Target, a DUF1883 domain-containing protein from Pseudomonadota: MKFLHTREHLEEGDVVVVQCSHQCNVRLTTDTNFSRFKQGGRHEYFGGFYKMLPARIAAPSTGYWNITIDIGGGSATITHSINIIRNS

Starting nanobody: QVQLQESGGGLVQPGSSLRLSCAASGFNFYPYAMHWVRQAPGKGPEWVSSISGFGDTINYATSVKGRFSISRDNPSKTLYLQMNSLRPEDSAVYYCARARTGSHGPGGGGFAYRGQGTQVTVSS

The predicted pose of the binder on its target:
């Protein structure tokens, strides 16, 4: 499945703000769960499908988090932006 | 540890309203999507509604859309379900739940955390 990905260090309470040209899935995952996501397996994540944008997801804990965006398949070109509102 | 405590159920007549509450503790409430799930006797669990951590994405099962309203108050770590125009088929134990996946969509794989539930009985 095609997806867009960035890995960011976040502190608990930082807010990931995602704009997207399409209604899309936005997921925030640990490294372990990102590996499971890439393999098509069952994985834990924060977020899900957003009918309205921007998507907003608070980091549940301090550490590295993987931000992924997908439209569930297909070949559509997606434009997007990811901004992080830092709680510092 | 994760604790969820539902309240606000009762015995009511059809057409009545009830407001359910769920007090959460033992976890950082704000980032997690929250859900209401109900279970009638002899039936499997039925997902009812979900709300994202910021409250900006809300979903309902078709059977309750237009009658039920989910909300949350993050400072008080409380989830709500306003149930209007209650019908006998709404009778069930209602659980608030945090999905194992953290997803705000309809849960397909079950919920890792739920409370003990609150009974709602709608009878004529």
């Amino acid at each position: 499945m095609k997806f867009l990905h960035t890995r960011e260090h976040l502190e608990e309470g930082d807010v990931v703000v995602v704009q997207c040209s399409h209604q899309c899935n936005v997921r925030l995952t640990t490294d372990t769960n990102f590996s499971r996501f890439k393999q098509g397996g069952r994985h834990e994540y924060f977020g899900g499908f957003y009918k309205m944008l921007p998507a907003r997801i608070a980091a549940p804990s301090t550490g590295y988090w993987n931000i992924t965006i997908d439209i569930g398949g297909g070949s559509a070109t997606i434009t997007h932006s990811i901004n992080i509102i830092r709680n510092s | 540890q994760v604790q969820l405590q539902e309240s606000g159920g009762g015995l009511v007549q059809p057409g009545s309203s009830l407001r359910l509450s769920c007090a959460a503790s033992g976890f950082n409430f704000y980032p997690y999507a929250m859900h209401w799930v109900r279970q009638a006797p002899g039936k499997g669990p039925e997902w009812v509604s979900s709300i994202s951590g910021f409250g900006d994405t809300i979903n309902y099962a078709t059977s309750v859309k237009g009658r039920f309203s989910i909300s949350r108050d993050n400072p008080s770590k409380t989830l709500y379900l306003q149930m209007n125009s209650l019908r006998p088929e709404d009778s069930a134990v209602y659980y608030c739940a945090r999905a194992r996946t953290g997803s705000h969509g309809p849960g397909g794989g079950g919920f890792a955390y739920r409370g003990q539930g609150t009974q709602v009985t709608v009878s004529s």

The site spans strands and loops, including an aromatic-rich stretch from target Tyr45 to Tyr50, a hydrophobic patch around Val15, Ile57 and Ala58, and the charged Glu44, Lys51 and Arg56. Numbering runs sequentially along each chain, without an antibody scheme. All structures and changes in binding described here are predictions, not measurements.

## Design 1

Binder Asn28 in CDR1 hydrogen-bonds to target Glu12, while Arg100 in CDR3 forms a salt bridge with target Glu44, close to the like-charged Arg42. What do Asn28His and Arg100Gly do?

Result: The design ranks far worse than the start, with no reliable pose. Losing those polar contacts may outweigh any relief of repulsion.

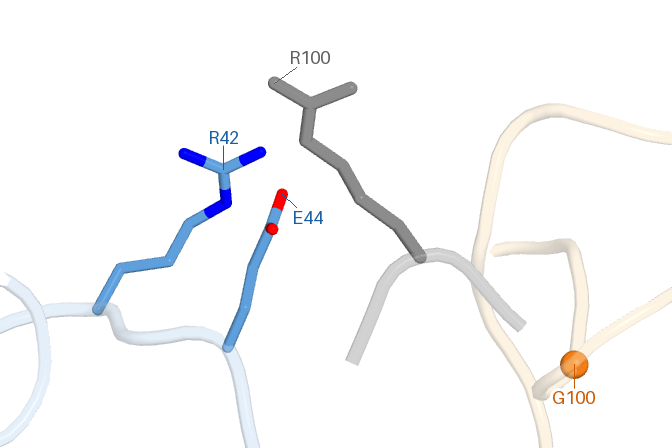
Arg100Gly on the earlier pose near target Arg42 and Glu44, with the old side chain gray, the new orange and the target blue. The close-ups each come from a single predicted structure, whose polar contacts are dashed; the text follows the consensus of the predictions, so the two can differ.

## Design 2

Binder Pro31 rests against target Ala58 and Pro60, Tyr32 against target Phe46, and Ser103 hydrogen-bonds to target Tyr45. How do Pro31Val, Tyr32Ser and Ser103Arg fare?

Result: The modelled interaction gets much weaker. Placement is uncertain, and no single substitution can be blamed.

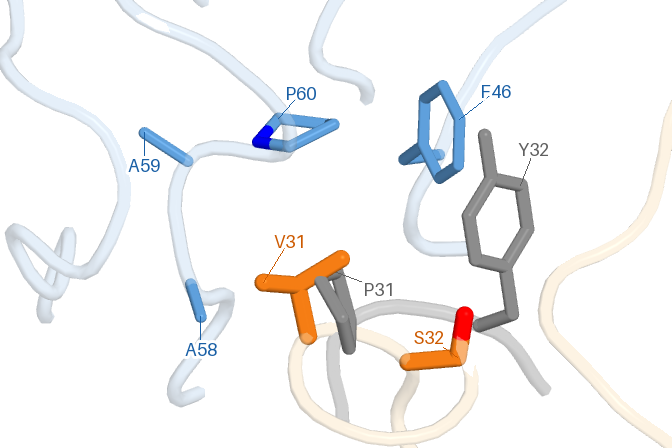
Pro31Val and Tyr32Ser beside target Phe46, Ala58 and Pro60.

## Design 3

In CDR2, Phe54 covers target Val15, Arg56, Ile57 and Ala58, and Asp56 grazes target Pro54 and Arg56. Binder Thr101 shares a backbone hydrogen bond with target Tyr45. What follows from Phe54Tyr, Asp56His and Thr101Asn?

Result: They rank far worse, without a dependable pose. The hydrophobic patch may tolerate an added hydroxyl poorly.

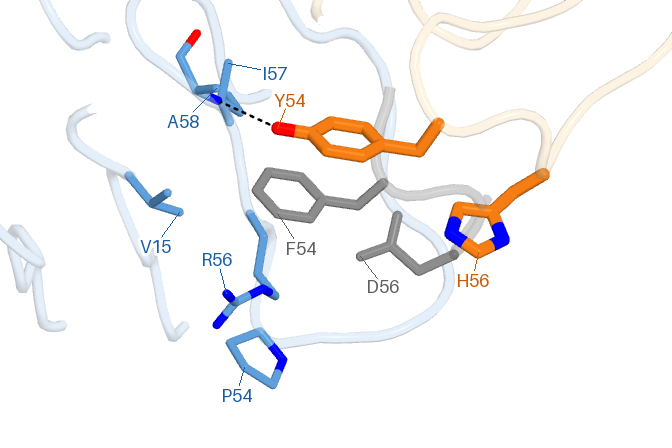
Phe54Tyr and Asp56His with target Val15, Pro54 and Arg56.

## Design 4

Binder Tyr32 lies against target Phe46. Does Tyr32Phe, which removes only the hydroxyl, matter?

Result: It ranks worse and cannot be confidently placed. The hydroxyl seems useful, though the contacts do not show why.

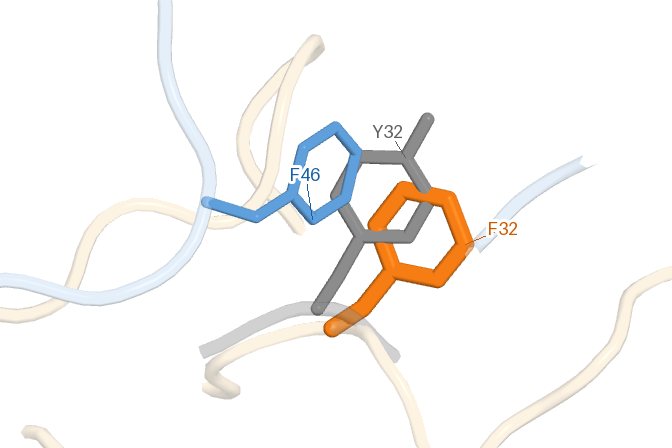
Tyr32Phe beside target Phe46.

## Design 5

Binder Tyr32 meets target Phe46, and binder Phe54 the hydrophobic patch. What happens with Tyr32Glu and Phe54Ser?

Result: The modelled interaction is far weaker, with no settled pose. These polar side chains probably cannot replace aromatic packing.

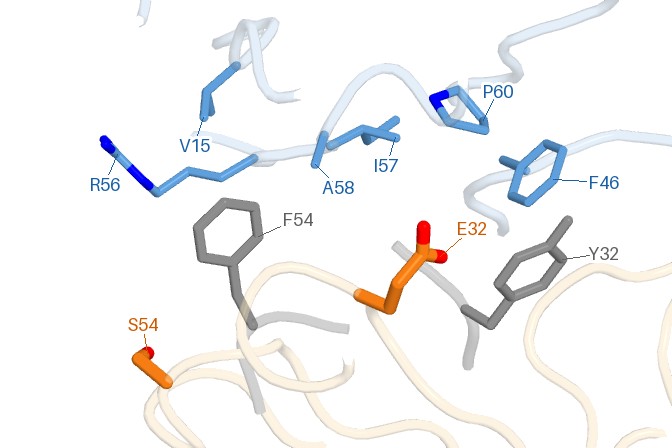
Phe54Ser and Tyr32Glu among target Val15, Phe46 and Ile57.

## Design 6

Binder Thr57 brushes target Phe49 and Tyr50, and Gly102 pairs with the backbone of target Tyr45. Binder His104 hydrogen-bonds to the target backbone at Gly47 and Phe49 and lies over Gly47, Gly48 and Tyr50. Where do Thr57Gln, Gly102Ser and His104Pro rank?

Result: Far worse, and the pose is unresolved. Proline cannot donate hydrogen bonds as histidine does, which may contribute.

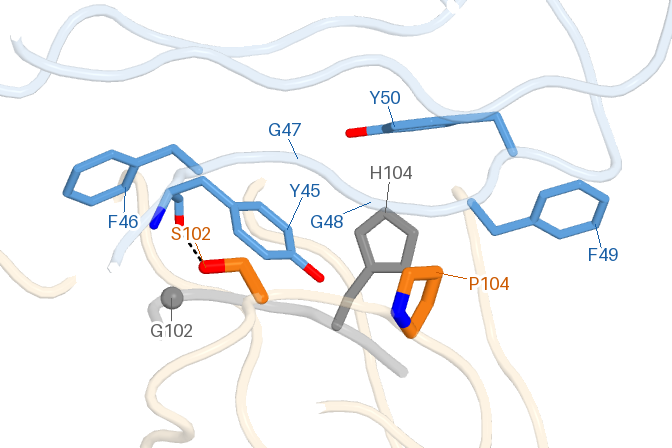
His104Pro and Gly102Ser along target Tyr45 to Tyr50.

## Design 7

Binder Pro31 contacts target Ala58 and Pro60. What does Pro31Val do alone?

Result: The modelled interaction gets stronger, making this the running best. Val31 touches target Phe46 and Pro60, so its branched side chain may suit that nonpolar surface. Binder Asp56 and Thr57 settle against target Tyr50, and Asp56 bonds to the backbone of target Arg56, although Thr101 loses its backbone bond.

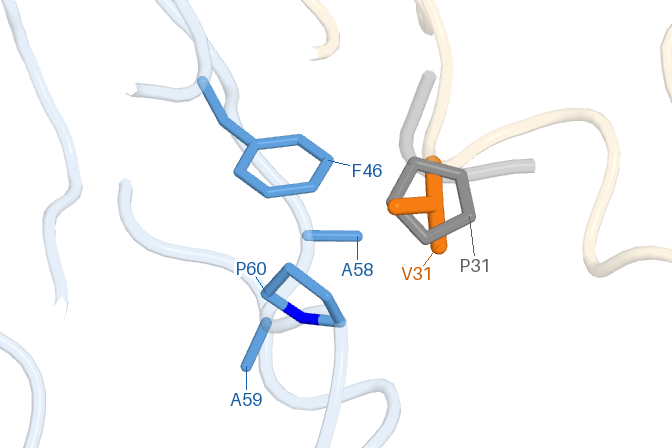
Pro31Val with target Phe46, Ala58 and Pro60.

## Design 8

Binder Asp56 forms a salt bridge with target Arg56, Ser103 bonds to target Tyr45, and His104 spans target Gly47 to Tyr50. How do Asp56Gln, Ser103Ile and His104Ile compare?

Result: They rank worse than the running best. Gln56 gains bonds to the target backbone and Ile103 contacts target Glu44 and Tyr45, but Ile104 touches only target Gly47. Losing the salt bridge, histidine's bonds, and those from binder Ile58 and Asn59 to target Lys51 probably outweighs the gains.

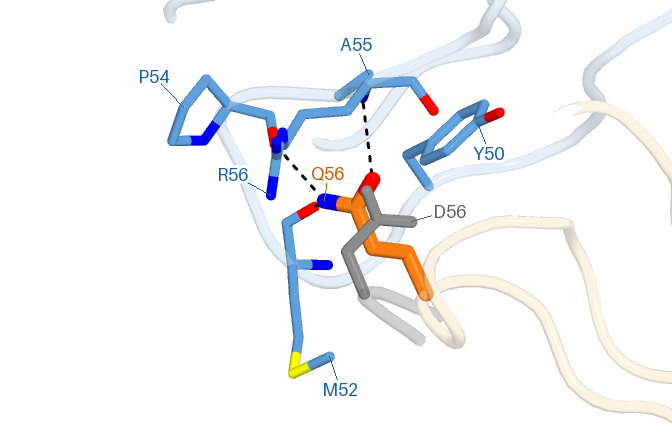
Asp56Gln near target Tyr50, Met52, Pro54 and Arg56.

## Design 9

Binder Tyr30 leans on target Ala58, Thr57 on target Tyr50 and Lys51, and Thr101 on target Glu44. What comes of Tyr30Asn, Thr57Glu and Thr101Pro?

Result: The design ranks far better, and all three carry forward. Glu57 makes a salt bridge with target Lys51 and bonds to its backbone, Pro101 lies along target Glu44 to Phe46, and Asn30 hardly reaches target Ala58. The charge pair plausibly helps, but its effect is not isolated.

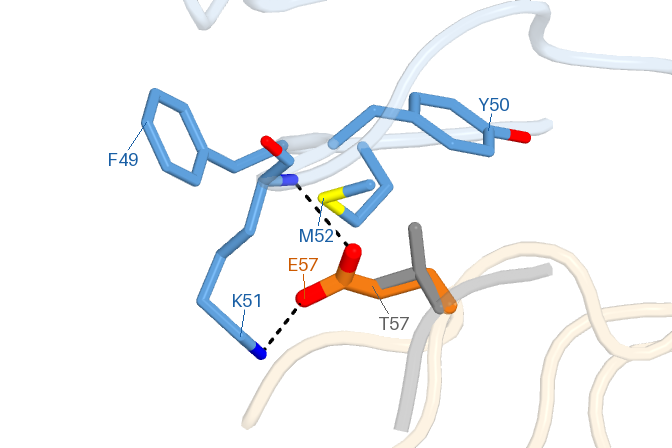
Thr57Glu beside target Phe49, Tyr50 and Lys51.

## Design 10

Binder Ser52 skims target Tyr50, while Asp56 and Glu57 pair with target Arg56 and Lys51. What is the effect of Ser52Met, Asp56Leu and Glu57Gln?

Result: The modelled interaction weakens sharply. Met52 adds packing against target Gly47, Gly48 and Tyr50, but both salt bridges and several hydrogen bonds disappear, suggesting that CDR2's acids suit these basic partners.

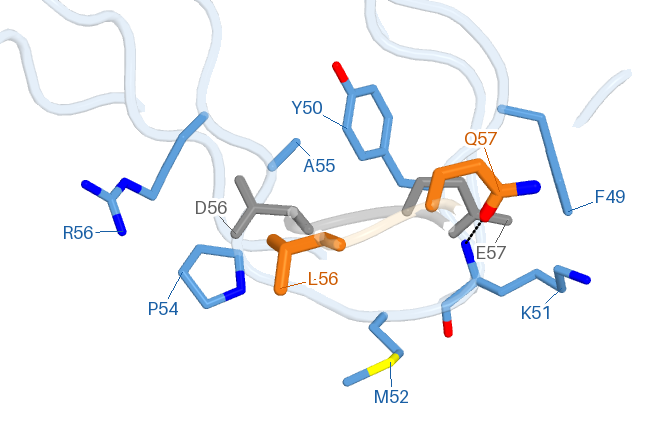
Glu57Gln and Asp56Leu near target Tyr50, Lys51 and Arg56.

## Design 11

Binder Phe54 occupies the hydrophobic patch, Glu57 pairs with target Lys51, and Pro101 contacts target Glu44 to Phe46. What about Phe54Val, Glu57Asp and Pro101Tyr?

Result: This combination ranks far worse and yields no trustworthy pose. Shorter reach at 54 and 57, or bulk at 101, could be responsible.

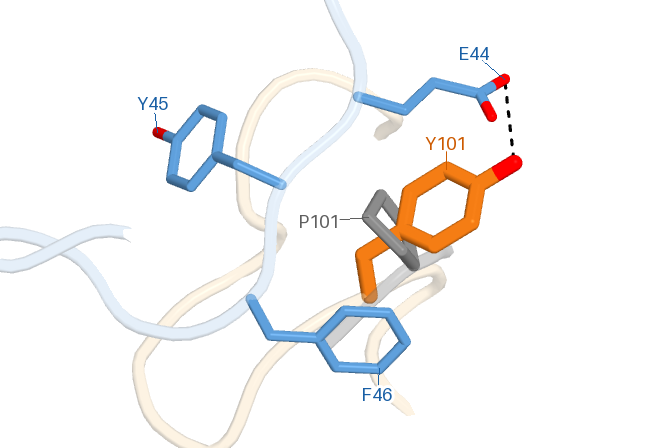
Pro101Tyr with target Glu44, Tyr45 and Phe46.

## Design 12

Binder Pro101 sits along target Glu44 to Phe46, and Ser103 against target Tyr45. How do Pro101Gly and Ser103Gly fare?

Result: The pair ranks better and joins the running best. Gly101 makes little contact, but Gly102 and Gly103 both gain backbone hydrogen bonds with target Tyr45. A more flexible loop may approach more closely, offsetting CDR2's lost hydrogen bonds to target Arg56 and reduced packing on target Tyr50.

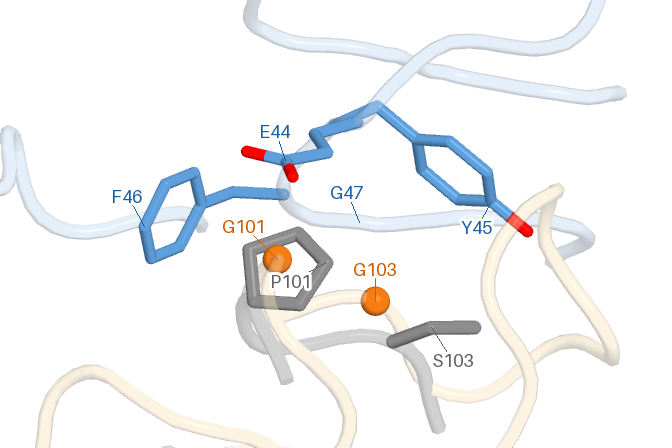
Pro101Gly and Ser103Gly along target Glu44 to Gly47.

## Design 13

Binder Asp56 pairs with target Arg56, and Gly102 with the backbone of target Tyr45. What do Asp56Tyr and Gly102Met change?

Result: The modelled interaction becomes much weaker. Met102 keeps a backbone bond and packs against target Tyr45, but Tyr56 only grazes target Met52 and Arg56. Binder Glu57 also loses its salt bridge, so missing charge pairs may explain the drop.

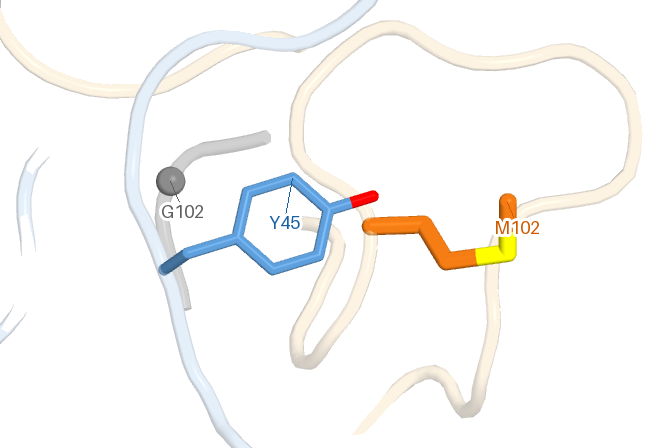
Gly102Met beside target Tyr45, with the old binder laid onto the new pose.

## Design 14

Binder Gly102 meets target Tyr45 backbone to backbone. Where does Gly102Trp rank?

Result: Far worse, with no convincing placement. The large ring probably obstructs the loop's close approach.

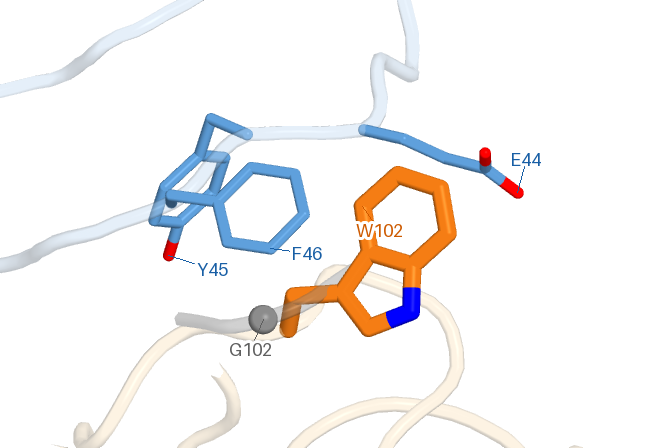
Gly102Trp near target Glu44, Tyr45 and Phe46.

## Design 15

Binder His104 bonds and packs along target Gly47 to Tyr50. What does His104Ile do by itself?

Result: It greatly weakens the modelled interaction. Ile104 retains only the backbone bond to target Gly47, suggesting that histidine's flat, polar ring supplies a fit that an aliphatic group cannot.

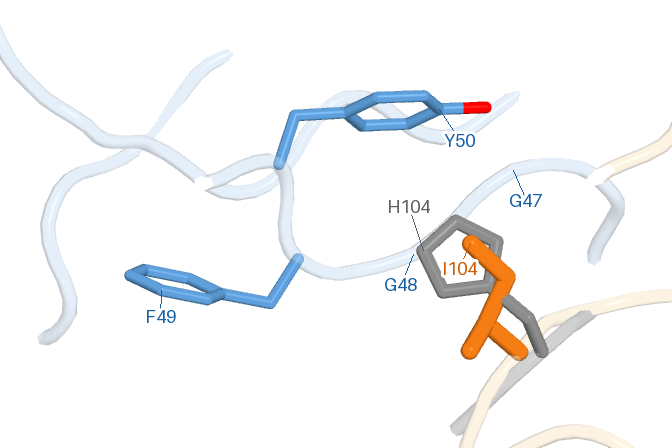
His104Ile against target Gly47 to Tyr50.

## Design 16

Binder His104 engages that same stretch, while Gly107 has no consistent target contact. How do His104Tyr and Gly107Leu compare?

Result: They rank far worse. Tyr104 keeps packing and a backbone bond only at target Gly47, and Leu107 scarcely meets target Tyr45. Aromaticity alone seems insufficient without histidine's side-chain hydrogen bonds.

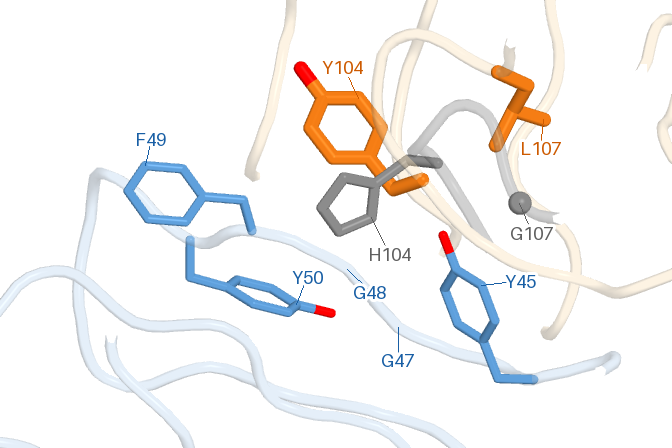
His104Tyr and Gly107Leu with target Tyr45 and Gly47 to Tyr50.

## Design 17

Binder Tyr32 touches target Phe46, Phe54 the hydrophobic patch, and Gly102 target Tyr45. What follows from Tyr32Asp, Phe54Glu and Gly102Lys?

Result: The modelled interaction is far weaker, and no clear pose emerges. Burying charges at these contacts is probably costly.

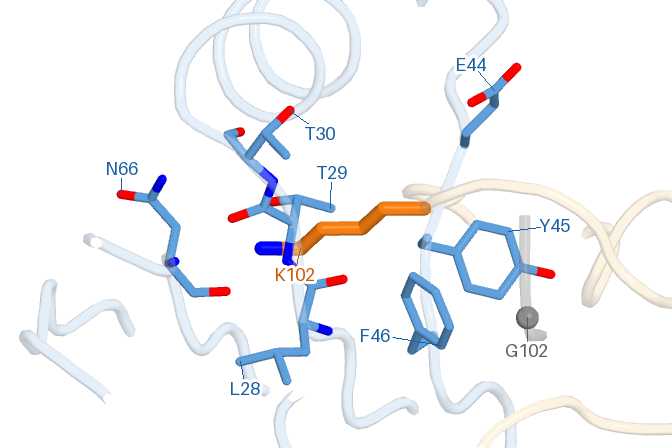
Gly102Lys on the earlier pose near target Glu44, Tyr45 and Phe46.

## Design 18

Binder Tyr32 rests on target Phe46. What happens with Tyr32Lys?

Result: The design ranks far worse and lacks a reliable pose. Since phenylalanine also falls short, both ring and hydroxyl appear to matter.

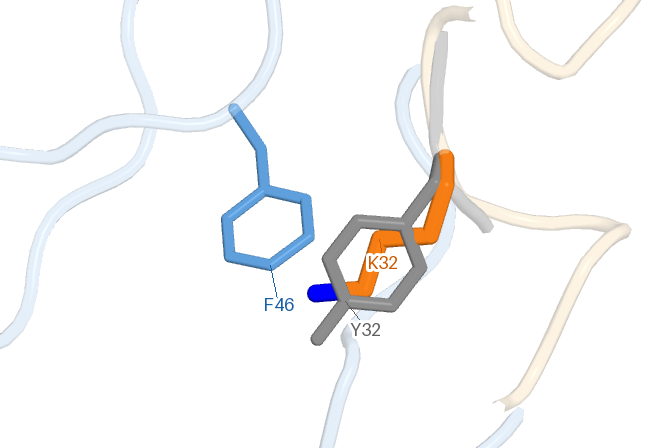
Tyr32Lys on the earlier pose beside target Phe46.

## What the predictions favor

Design 12 is the overall best. It ranks far better than the start, has a confidently predicted interface, and carries Tyr30Asn, Pro31Val, Thr57Glu, Thr101Gly and Ser103Gly.

Its sequence: QVQLQESGGGLVQPGSSLRLSCAASGFNFNVYAMHWVRQAPGKGPEWVSSISGFGDEINYATSVKGRFSISRDNPSKTLYLQMNSLRPEDSAVYYCARARGGGHGPGGGGFAYRGQGTQVTVSS

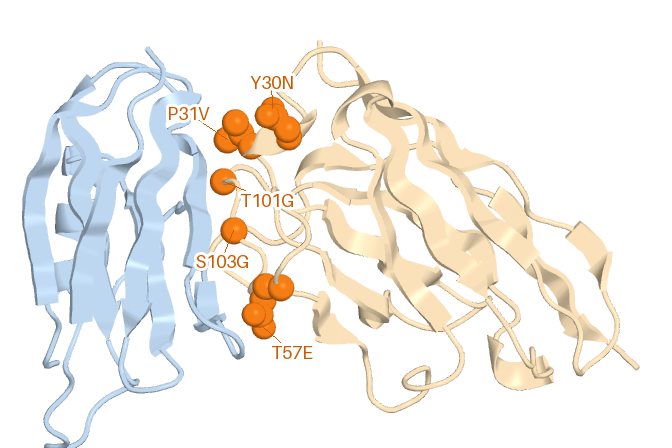
The final complex, with the target pale blue, the binder pale orange and side chains that differ from the start as orange spheres.

In CDR1, the predictions favor a small branched hydrophobe, Val31, and the aromatic Tyr32 around target Phe46. In CDR2 they favor Phe54 on the hydrophobic patch and acids at 56 and 57 facing target Arg56 and Lys51, though that evidence comes from combined substitutions. Binder Ile58 and Asn59 add hydrogen bonds to target Lys51.

In CDR3, with Arg100 against target Glu44, they favor glycines at 101 to 103 for backbone pairing with target Tyr45, followed by His104 for its hydrogen-bonding ring. They disfavor replacing Tyr32, Phe54 or His104, neutralizing the CDR2 acids, and adding bulk at 102.